# A two-helix minibinder on a 23S rRNA methyltransferase

The surface covered by the binder consists of two short helical stretches and the loops and strands beside them, where exposed nonpolar side chains lie among acidic residues and accessible backbone. It belongs to the 23S rRNA (guanosine2251-2'-O)-methyltransferase of Marinilabiliaceae, possibly a single domain of that protein. All structures and binding effects described here are computed, not measured.

Target sequence: MYQANKFFSDKLYRPFPEEVAPILIGWHLQTPQNAGSLLRLAANVGCRLVLFVKNKEEAVFKTAKMKYVAGVAYEMVNWSFCRSEDLLQHIPPQYSFVALETAPGSTNLLNTQLPDKMALMVGSERSGIPDEVNFHGQMDVHIPMLGPVKSMNVSHAAAVCLFEWMRQHLHLIH

Starting binder, 79 residues: SKKEKLEELRKKFIRGLEFLMKFAKKRLKEIIESAKKNNSEESKKKNKEKLKYLIETVSRELYNIAKRLERELKRILAQ

Modelled complex:
């Protein structure tokens, strides 16, 4: 089997332009491992920014574990922690918030047109995305769970959504 | 009930506005303090850009909040 670096060495694909590349926002993630997994995902997709929102200063992650899980993505991805009141200053006004959440009124991700410039919000399994921020979301989408297990790890859920977004926006790649 | 769902919607709407207000107050205070400290042409240009960004962000989020309220009201009232 080819190593991934060898397979992609011919530059088969170009990254999305920065002005449309997705933004990923993790709300109150419970573990540094989930944050590290999201960083690696962002590096795979080509997200322009990852923000990890924290409510309290004492809830600081052990970044060593994040770095271990993220690998090279830890240094390659533009990411930071931020407080909730500072979130909007990091998000370009042209971007639309999409909440990935099982909520009343949410639509099936696989039947929903995602915005061209997407800021994807994912929350922890415990708390989800806070109501005050969710109300700023242009839409709520859920992943249809057809099997007997109805919950999904946040990094897996984000991957499904980001690659569905990619499928819808392949015309933005030259 | 519809009454309970409408009250929950009202609370979420208010919290969304408060979130936006907190952001706007903080950013505006920072711009004003920056303008008081430094009057250079470079500083004036940066503050102008920050103000433009603030206005664009507030305008977008007010529109989004209004559209969200409309969608949620329609959903509740159709039940």
């Amino acid at each position: 089997m080819y190593q991934a670096n060898k397979f992609f060495s011919d530059k088969l694909y170009r990254p999305f332009p920065e002005e449309v590349a997705p933004i990923l926002i993790g709300w109150h993630l419970q573990t540094p491992q989930n944050a590290g997994s999201l960083l690696r995902l962002a590096a795979n997709v080509g997200c322009r920014l990852v923000l990890f929102v924290k409510n309290k200063e004492e809830a600081v992650f052990k970044t060593a574990k994040m770095k271990y899980v993220a690998g090279v993505a830890y240094e390659m991805v533009n990411w930071s922690f931020c407080r909730s009141e500072d979130l909007l200053q990091h998000i370009p006004p042209q971007y639309s918030f999409v909440a990935l959440e099982t909520a009343p009124g949410s639509t099936n991700l696989l039947n929903t047109q995602l915005p061209d410039k997407m800021a994807l919000m994912v929350g922890s399994e415990r708390s989800g995305i806070p109501d005050e921020v969710n109300f700023h979301g242009q839409m709520d989408v859920h992943i249809p769970m057809l099997g007997p297990v109805k919950s999904m790890n946040v990094s897996h859920a984000a991957a499904v959504c980001l690659f569905e977004w990619m499928r819808q926006h392949l015309h933005l790649i030259h | 009930s519809k009454k309970e769902k409408l009250e929950e919607l009202r609370k979420k709407f208010i919290r969304g506005l408060e979130f936006l207000m907190k952001f706007a107050k903080k950013r505006l205070k920072e711009i004003i303090e920056s303008a008081k400290k430094n009057n250079s042409e470079e500083s004036k240009k940066k503050n102008k850009e920050k103000l433009k960004y603030l206005i664009e962000t507030v305008s977008r989020e007010l529109y989004n909040i209004a559209k969200r309220l409309e969608r949620e009201l329609k959903r509740i009232l159709a039940q």

The binder's first helix lies across target L88, E132 and H136, while its second runs from target P93 toward D140. Both touch target F135. Each candidate mutates the binder and is compared with the reference, the best design so far.

## The edges of the interface

The first candidate combines F23W and L69Y. Binder F23 rests on target L88 and Q89, and binder L69 on target F135. Predicted binding is greatly reduced. No reliable binding arrangement emerges; either larger side chain might crowd the interface.

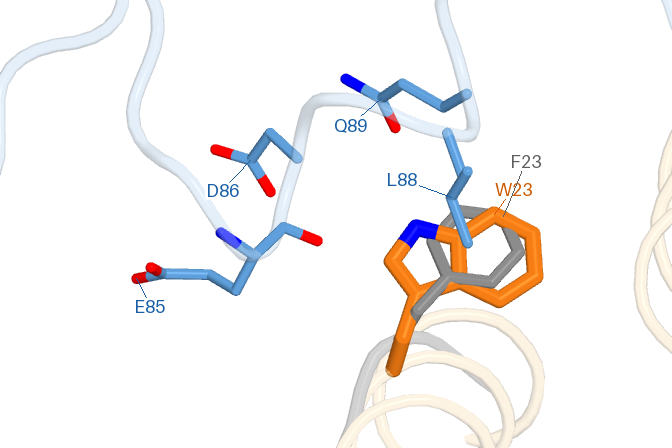
F23W laid onto the earlier design's pose near target L88 and Q89, with the old side chain gray, the new one orange and target residues blue. Only one of the repeated predictions is pictured each time, with dashes for its possible hydrogen bonds; the discussion ignores those that don't recur across predictions.

Next come K26Y and R27T. Binder K26 forms a salt bridge with target D86 near the like-charged R83, and binder R27 hydrogen-bonds to target Q89. The pair yields a binder expected to grip less firmly. Y26 leans on Q89 and T27 keeps the hydrogen bond, but the salt bridge disappears. Removing both positive charges beside an acidic patch may be the cost.

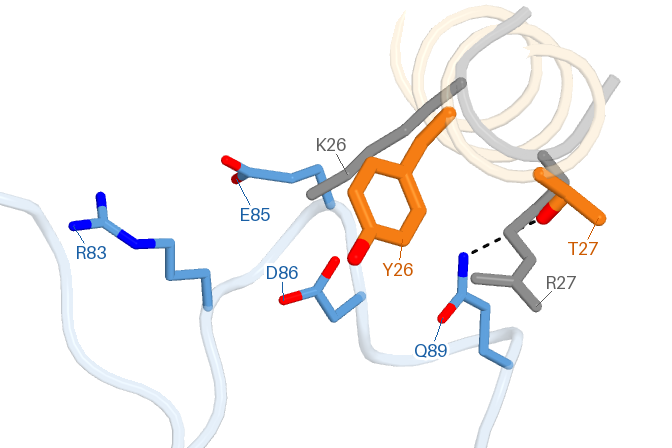
K26Y and R27T beside target R83, E85, D86 and Q89.

R15K and Y53F alter an arginine paired with target D131 and a tyrosine hydrogen-bonded to the backbone of target L88, Q89 and I91. Predicted affinity improves, and this candidate becomes the reference. K15 retains the salt bridge, and F53 still touches target Q89 and P93, without the hydrogen bonds. Binder R60 also loses contacts at target P92 and P93, so the contacts do not explain the gain.

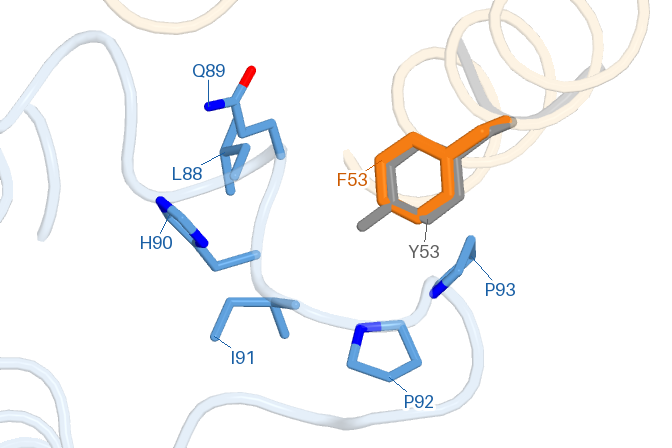
Y53F beside the target segment from L88 to P93.

K26R replaces the lysine paired with target D86. If it were made, binding would be expected to stay about the same. Arginine preserves the salt bridge and adds contact with target E85, suggesting that either positive side chain serves. The reference keeps lysine.

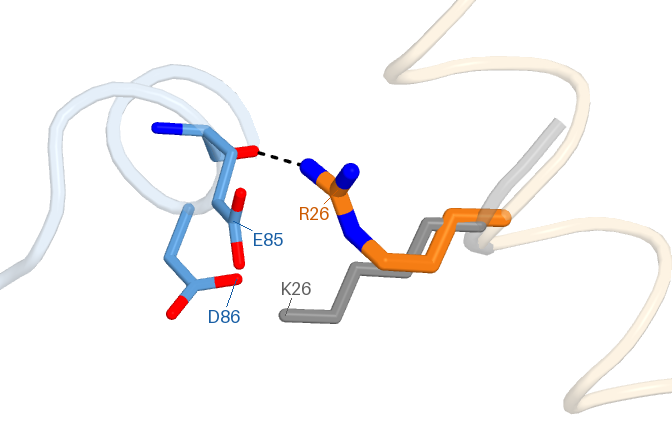
K26R beside target E85 and D86.

## The center, around target L88 and H136

L20S and E61L change two neighbors of target H136: binder L20 touches it, while binder E61 hydrogen-bonds to it and contacts target L88. The model expects binding to fall sharply. S20 supplies a hydrogen bond to H136 and L61 lies against L88 and H136, but binder K15 and L69 lose their contacts with target D131 and F135. Exchanging the polar and nonpolar roles may unsettle both helices.

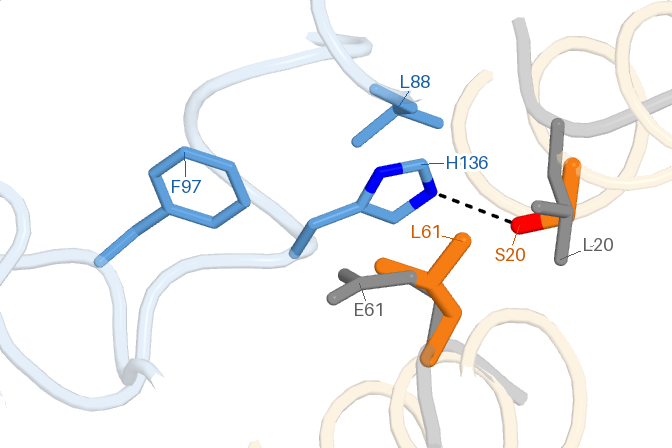
E61L and L20S with target L88, F97 and H136.

F19V shrinks a ring nestled among target S84, L88, E132, V133 and H136. With this mutation, the binder is predicted to bind more loosely. Valine reaches only H136, and the backbone hydrogen bond from binder G16 to that histidine is lost, as is the K15 salt bridge. The ring probably fills a pocket and steadies the first helix.

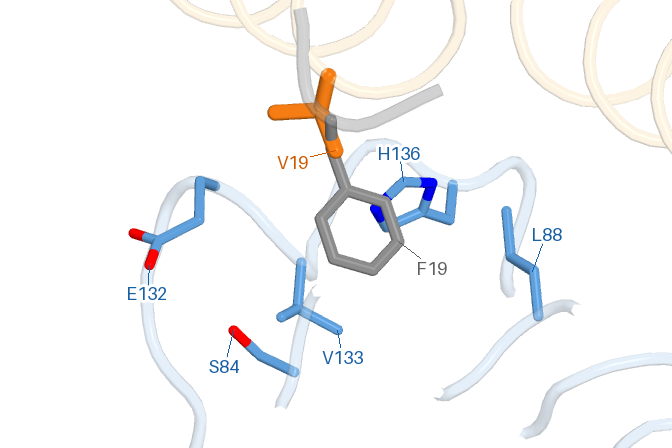
F19V among target S84, L88, E132, V133 and H136.

E61R reverses the charge of the glutamate that contacts target L88 and H136. Predicted binding is improved, and the mutation joins the reference. Arginine leaves H136, lies along target L88, P93 and F97, and hydrogen-bonds to the backbone of target P92 and Y95. It plausibly suits this site because its long stem covers nonpolar surface while its tip donates to backbone carbonyls, which glutamate cannot do.

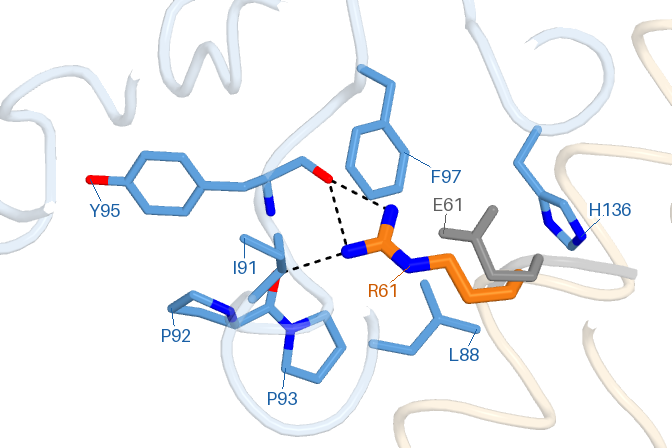
E61R with target L88, P92, P93, Y95, F97 and H136.

## Contacts at target P93, F135 and Q89

E56A trims a side chain resting on target P93. The resulting binder is predicted to grip about as firmly, and the reference stands. Alanine still touches the proline, so the carboxylate appears dispensable.

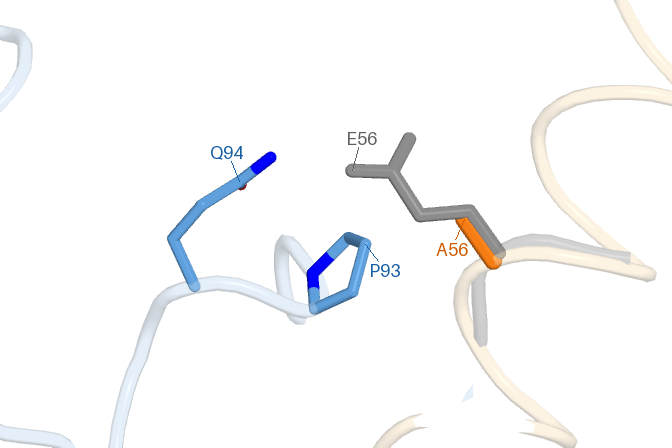
E56A beside target P93 and Q94.

F13M and L20Q replace the residues lying against target F135 and H136, respectively. Computed affinity worsens greatly, and the model cannot place the binder with confidence. Both failed candidates at position 20 introduce a polar group, which hints at a need for nonpolar cover over H136, although neither isolates that change.

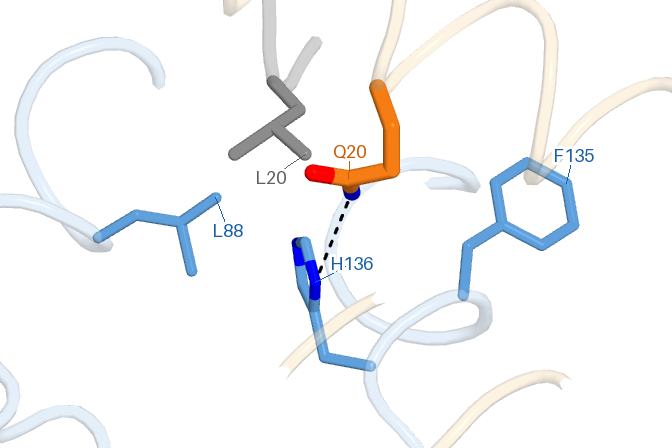
L20Q near target L88, F135 and H136.

R27M removes an arginine that, in the reference, pairs with target D86 and hydrogen-bonds to target Q89. Were it made, predicted binding would be essentially untouched. Methionine makes no lasting target contact, so these bonds at the rim seem to contribute little. The reference retains R27.

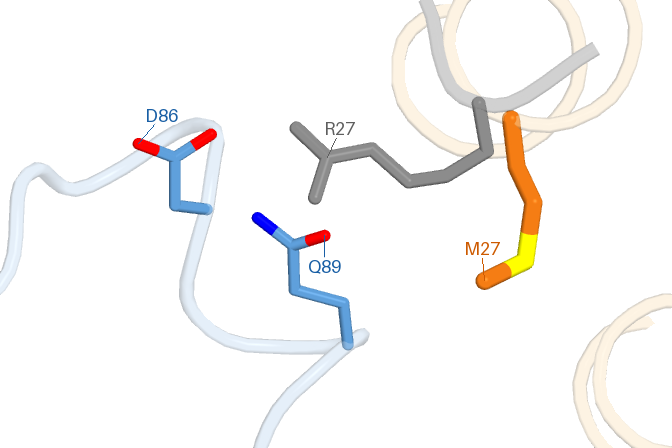
R27M near target D86 and Q89.

## The pocket by target S84 and the patch around F135

F19Y and N64D modify the ring in the pocket lined by target L88 and V133, and an asparagine that only grazes target H136. The model expects binding to rise, and both mutations enter the reference. Y19 keeps the ring's contacts and adds a hydrogen bond to the backbone of target S84, while D64 stays marginal. Binder R60 also gains hydrogen bonds to target P93, Q94 and S96. The tyrosine hydroxyl is a plausible contributor, but its effect is not isolated.

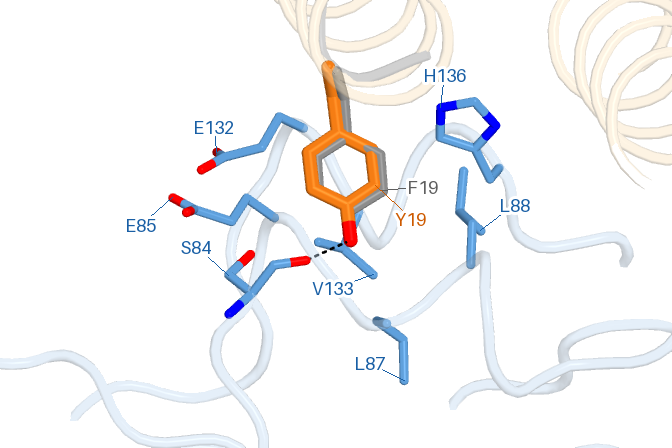
F19Y among target S84, L88, E132, V133 and H136.

The next candidate carries K12P and R68N. Binder K12 touches target D131 and F135; binder R68 touches F135, pairs with target D140 and hydrogen-bonds to the backbone of target N134 and G137. This variant is predicted to bind more loosely. P12 scarcely reaches the target, and N68 touches F135 and G137 without the arginine's polar bonds. Either the lost bonds or a proline distorting the helix could be responsible.

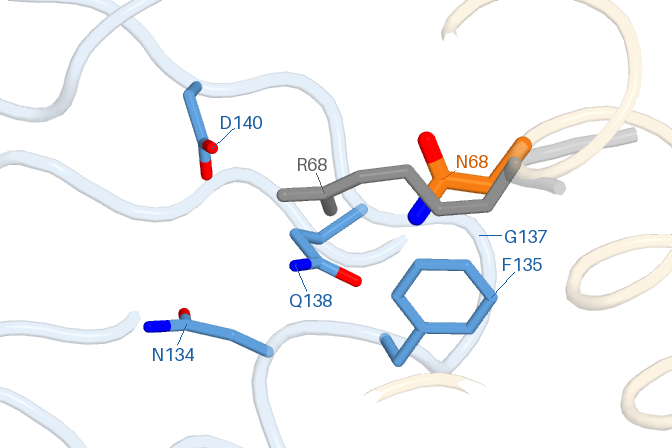
R68N with target N134, F135, G137 and D140.

Y19R replaces the tyrosine that fills the pocket and bonds to target S84. Modelled binding is reduced. Arginine hydrogen-bonds to target S84 and H136 but gives up L88, E132 and V133, and binder G16 and L20 lose their hold on H136. Polar bonds apparently cannot substitute for a ring here.

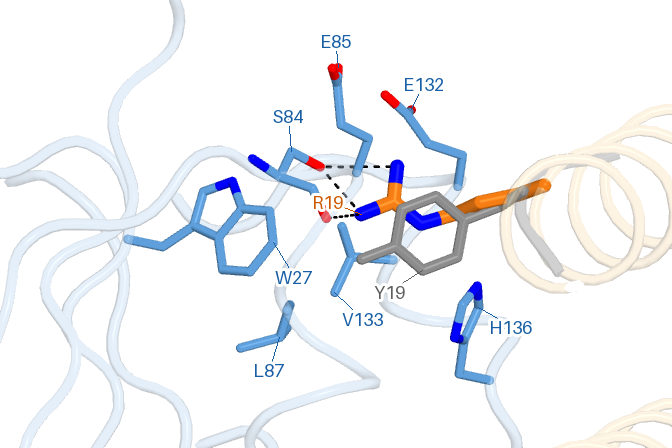
Y19R with target S84, E132, V133 and H136.

## Along the target helix from S84 to Q89

L9I and F23S alter binder contacts with target F135 and with target L88 and Q89, respectively. Together they yield a binder expected to grip about as firmly, leaving the reference unchanged. I9 still touches F135, and S23 hydrogen-bonds to the backbone of target E85. Unlike position 19, position 23 seems able to do without a ring.

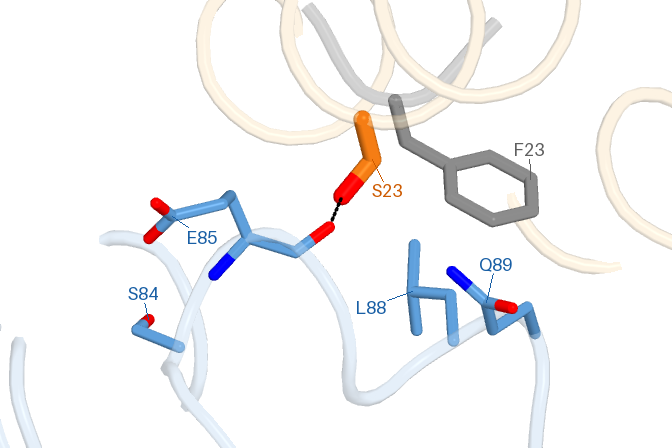
F23S beside target S84, E85, L88 and Q89.

Y19W and R27M change the pocket tyrosine and the arginine bound to target D86 and Q89. Predicted affinity is roughly maintained, and neither mutation is kept. Tryptophan hydrogen-bonds to target S84 and preserves the nonpolar contacts, adding target L87, while M27 again has no stable partner. The pocket seems to accept a larger ring, even though the K15 salt bridge is lost.

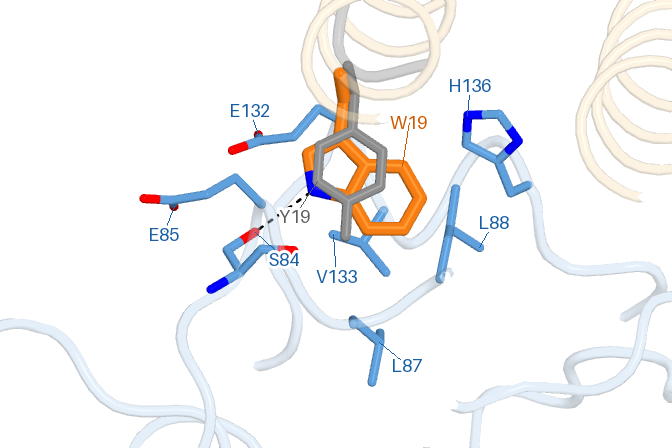
Y19W among target S84, L87, L88, E132, V133 and H136.

R61M replaces the arginine that lies on target L88 and F97 and bonds to the backbone of target P92 and Y95. If it were made, predicted binding would be severely compromised. Methionine touches target L88, F97 and H136 but cannot make those hydrogen bonds. In keeping with the leucine-containing candidate, nonpolar contact alone appears insufficient at this position.

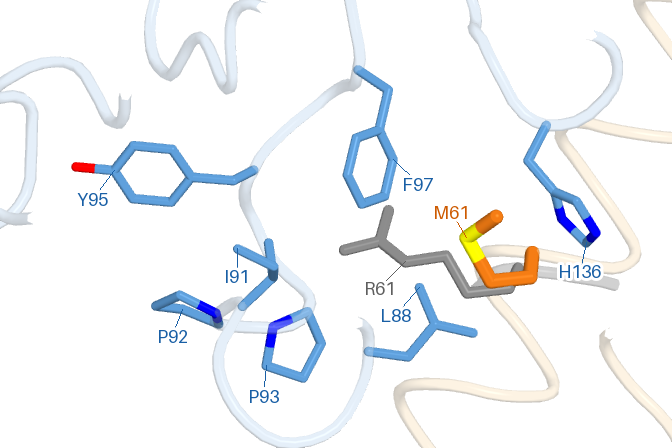
R61M with target L88, P92, Y95, F97 and H136.

K26W and I65Y replace a lysine now paired with target E85 and D86 and an isoleucine set against target F135 and H136. The model expects binding to fall steeply, and finds no dependable placement for the binder. Lost charge at the rim, crowding at the center, or both could account for this.

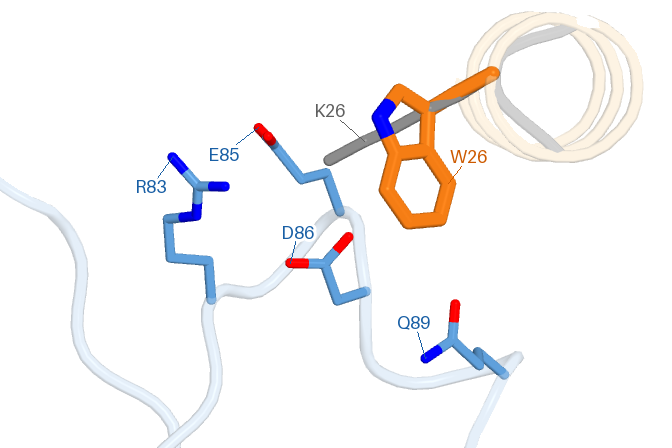
K26W laid onto the earlier design's pose near target R83, E85, D86 and Q89.

## The interface as a whole

The best design carries R15K, Y53F, E61R, F19Y and N64D. It is predicted to bind far better than the starting binder, with a confidently modelled interface.

Final sequence: SKKEKLEELRKKFIKGLEYLMKFAKKRLKEIIESAKKNNSEESKKKNKEKLKFLIETVSRRLYDIAKRLERELKRILAQ

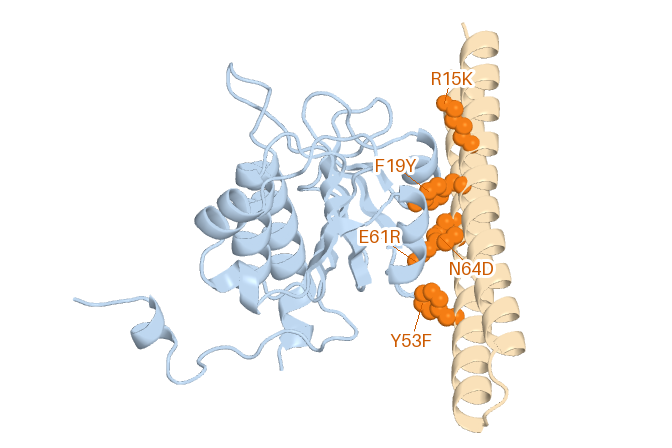
The final complex, with the target pale blue, the binder pale orange and side chains that differ from the start shown as orange spheres.

The predictions most clearly favor an aromatic ring at binder position 19, filling the pocket by target L88, V133 and H136, and arginine at position 61, reaching the backbone of target P92 and Y95. Tyrosine serves at 19, and tryptophan appears comparable. Valine or arginine at 19 and methionine at 61 are disfavored.

Less directly, because the evidence comes from paired mutations, they favor keeping nonpolar F13, L20, I65 and L69 over target F135 and H136, R68 beside target D140, and a positive charge at 26 facing target E85 and D86. Positions 27 and 56 tolerate the loss of their charges, and 23 appears to accept a small residue. The same paired evidence argues against polar residues at 20, proline at 12, and bulkier aromatics at 23, 26, 65 or 69.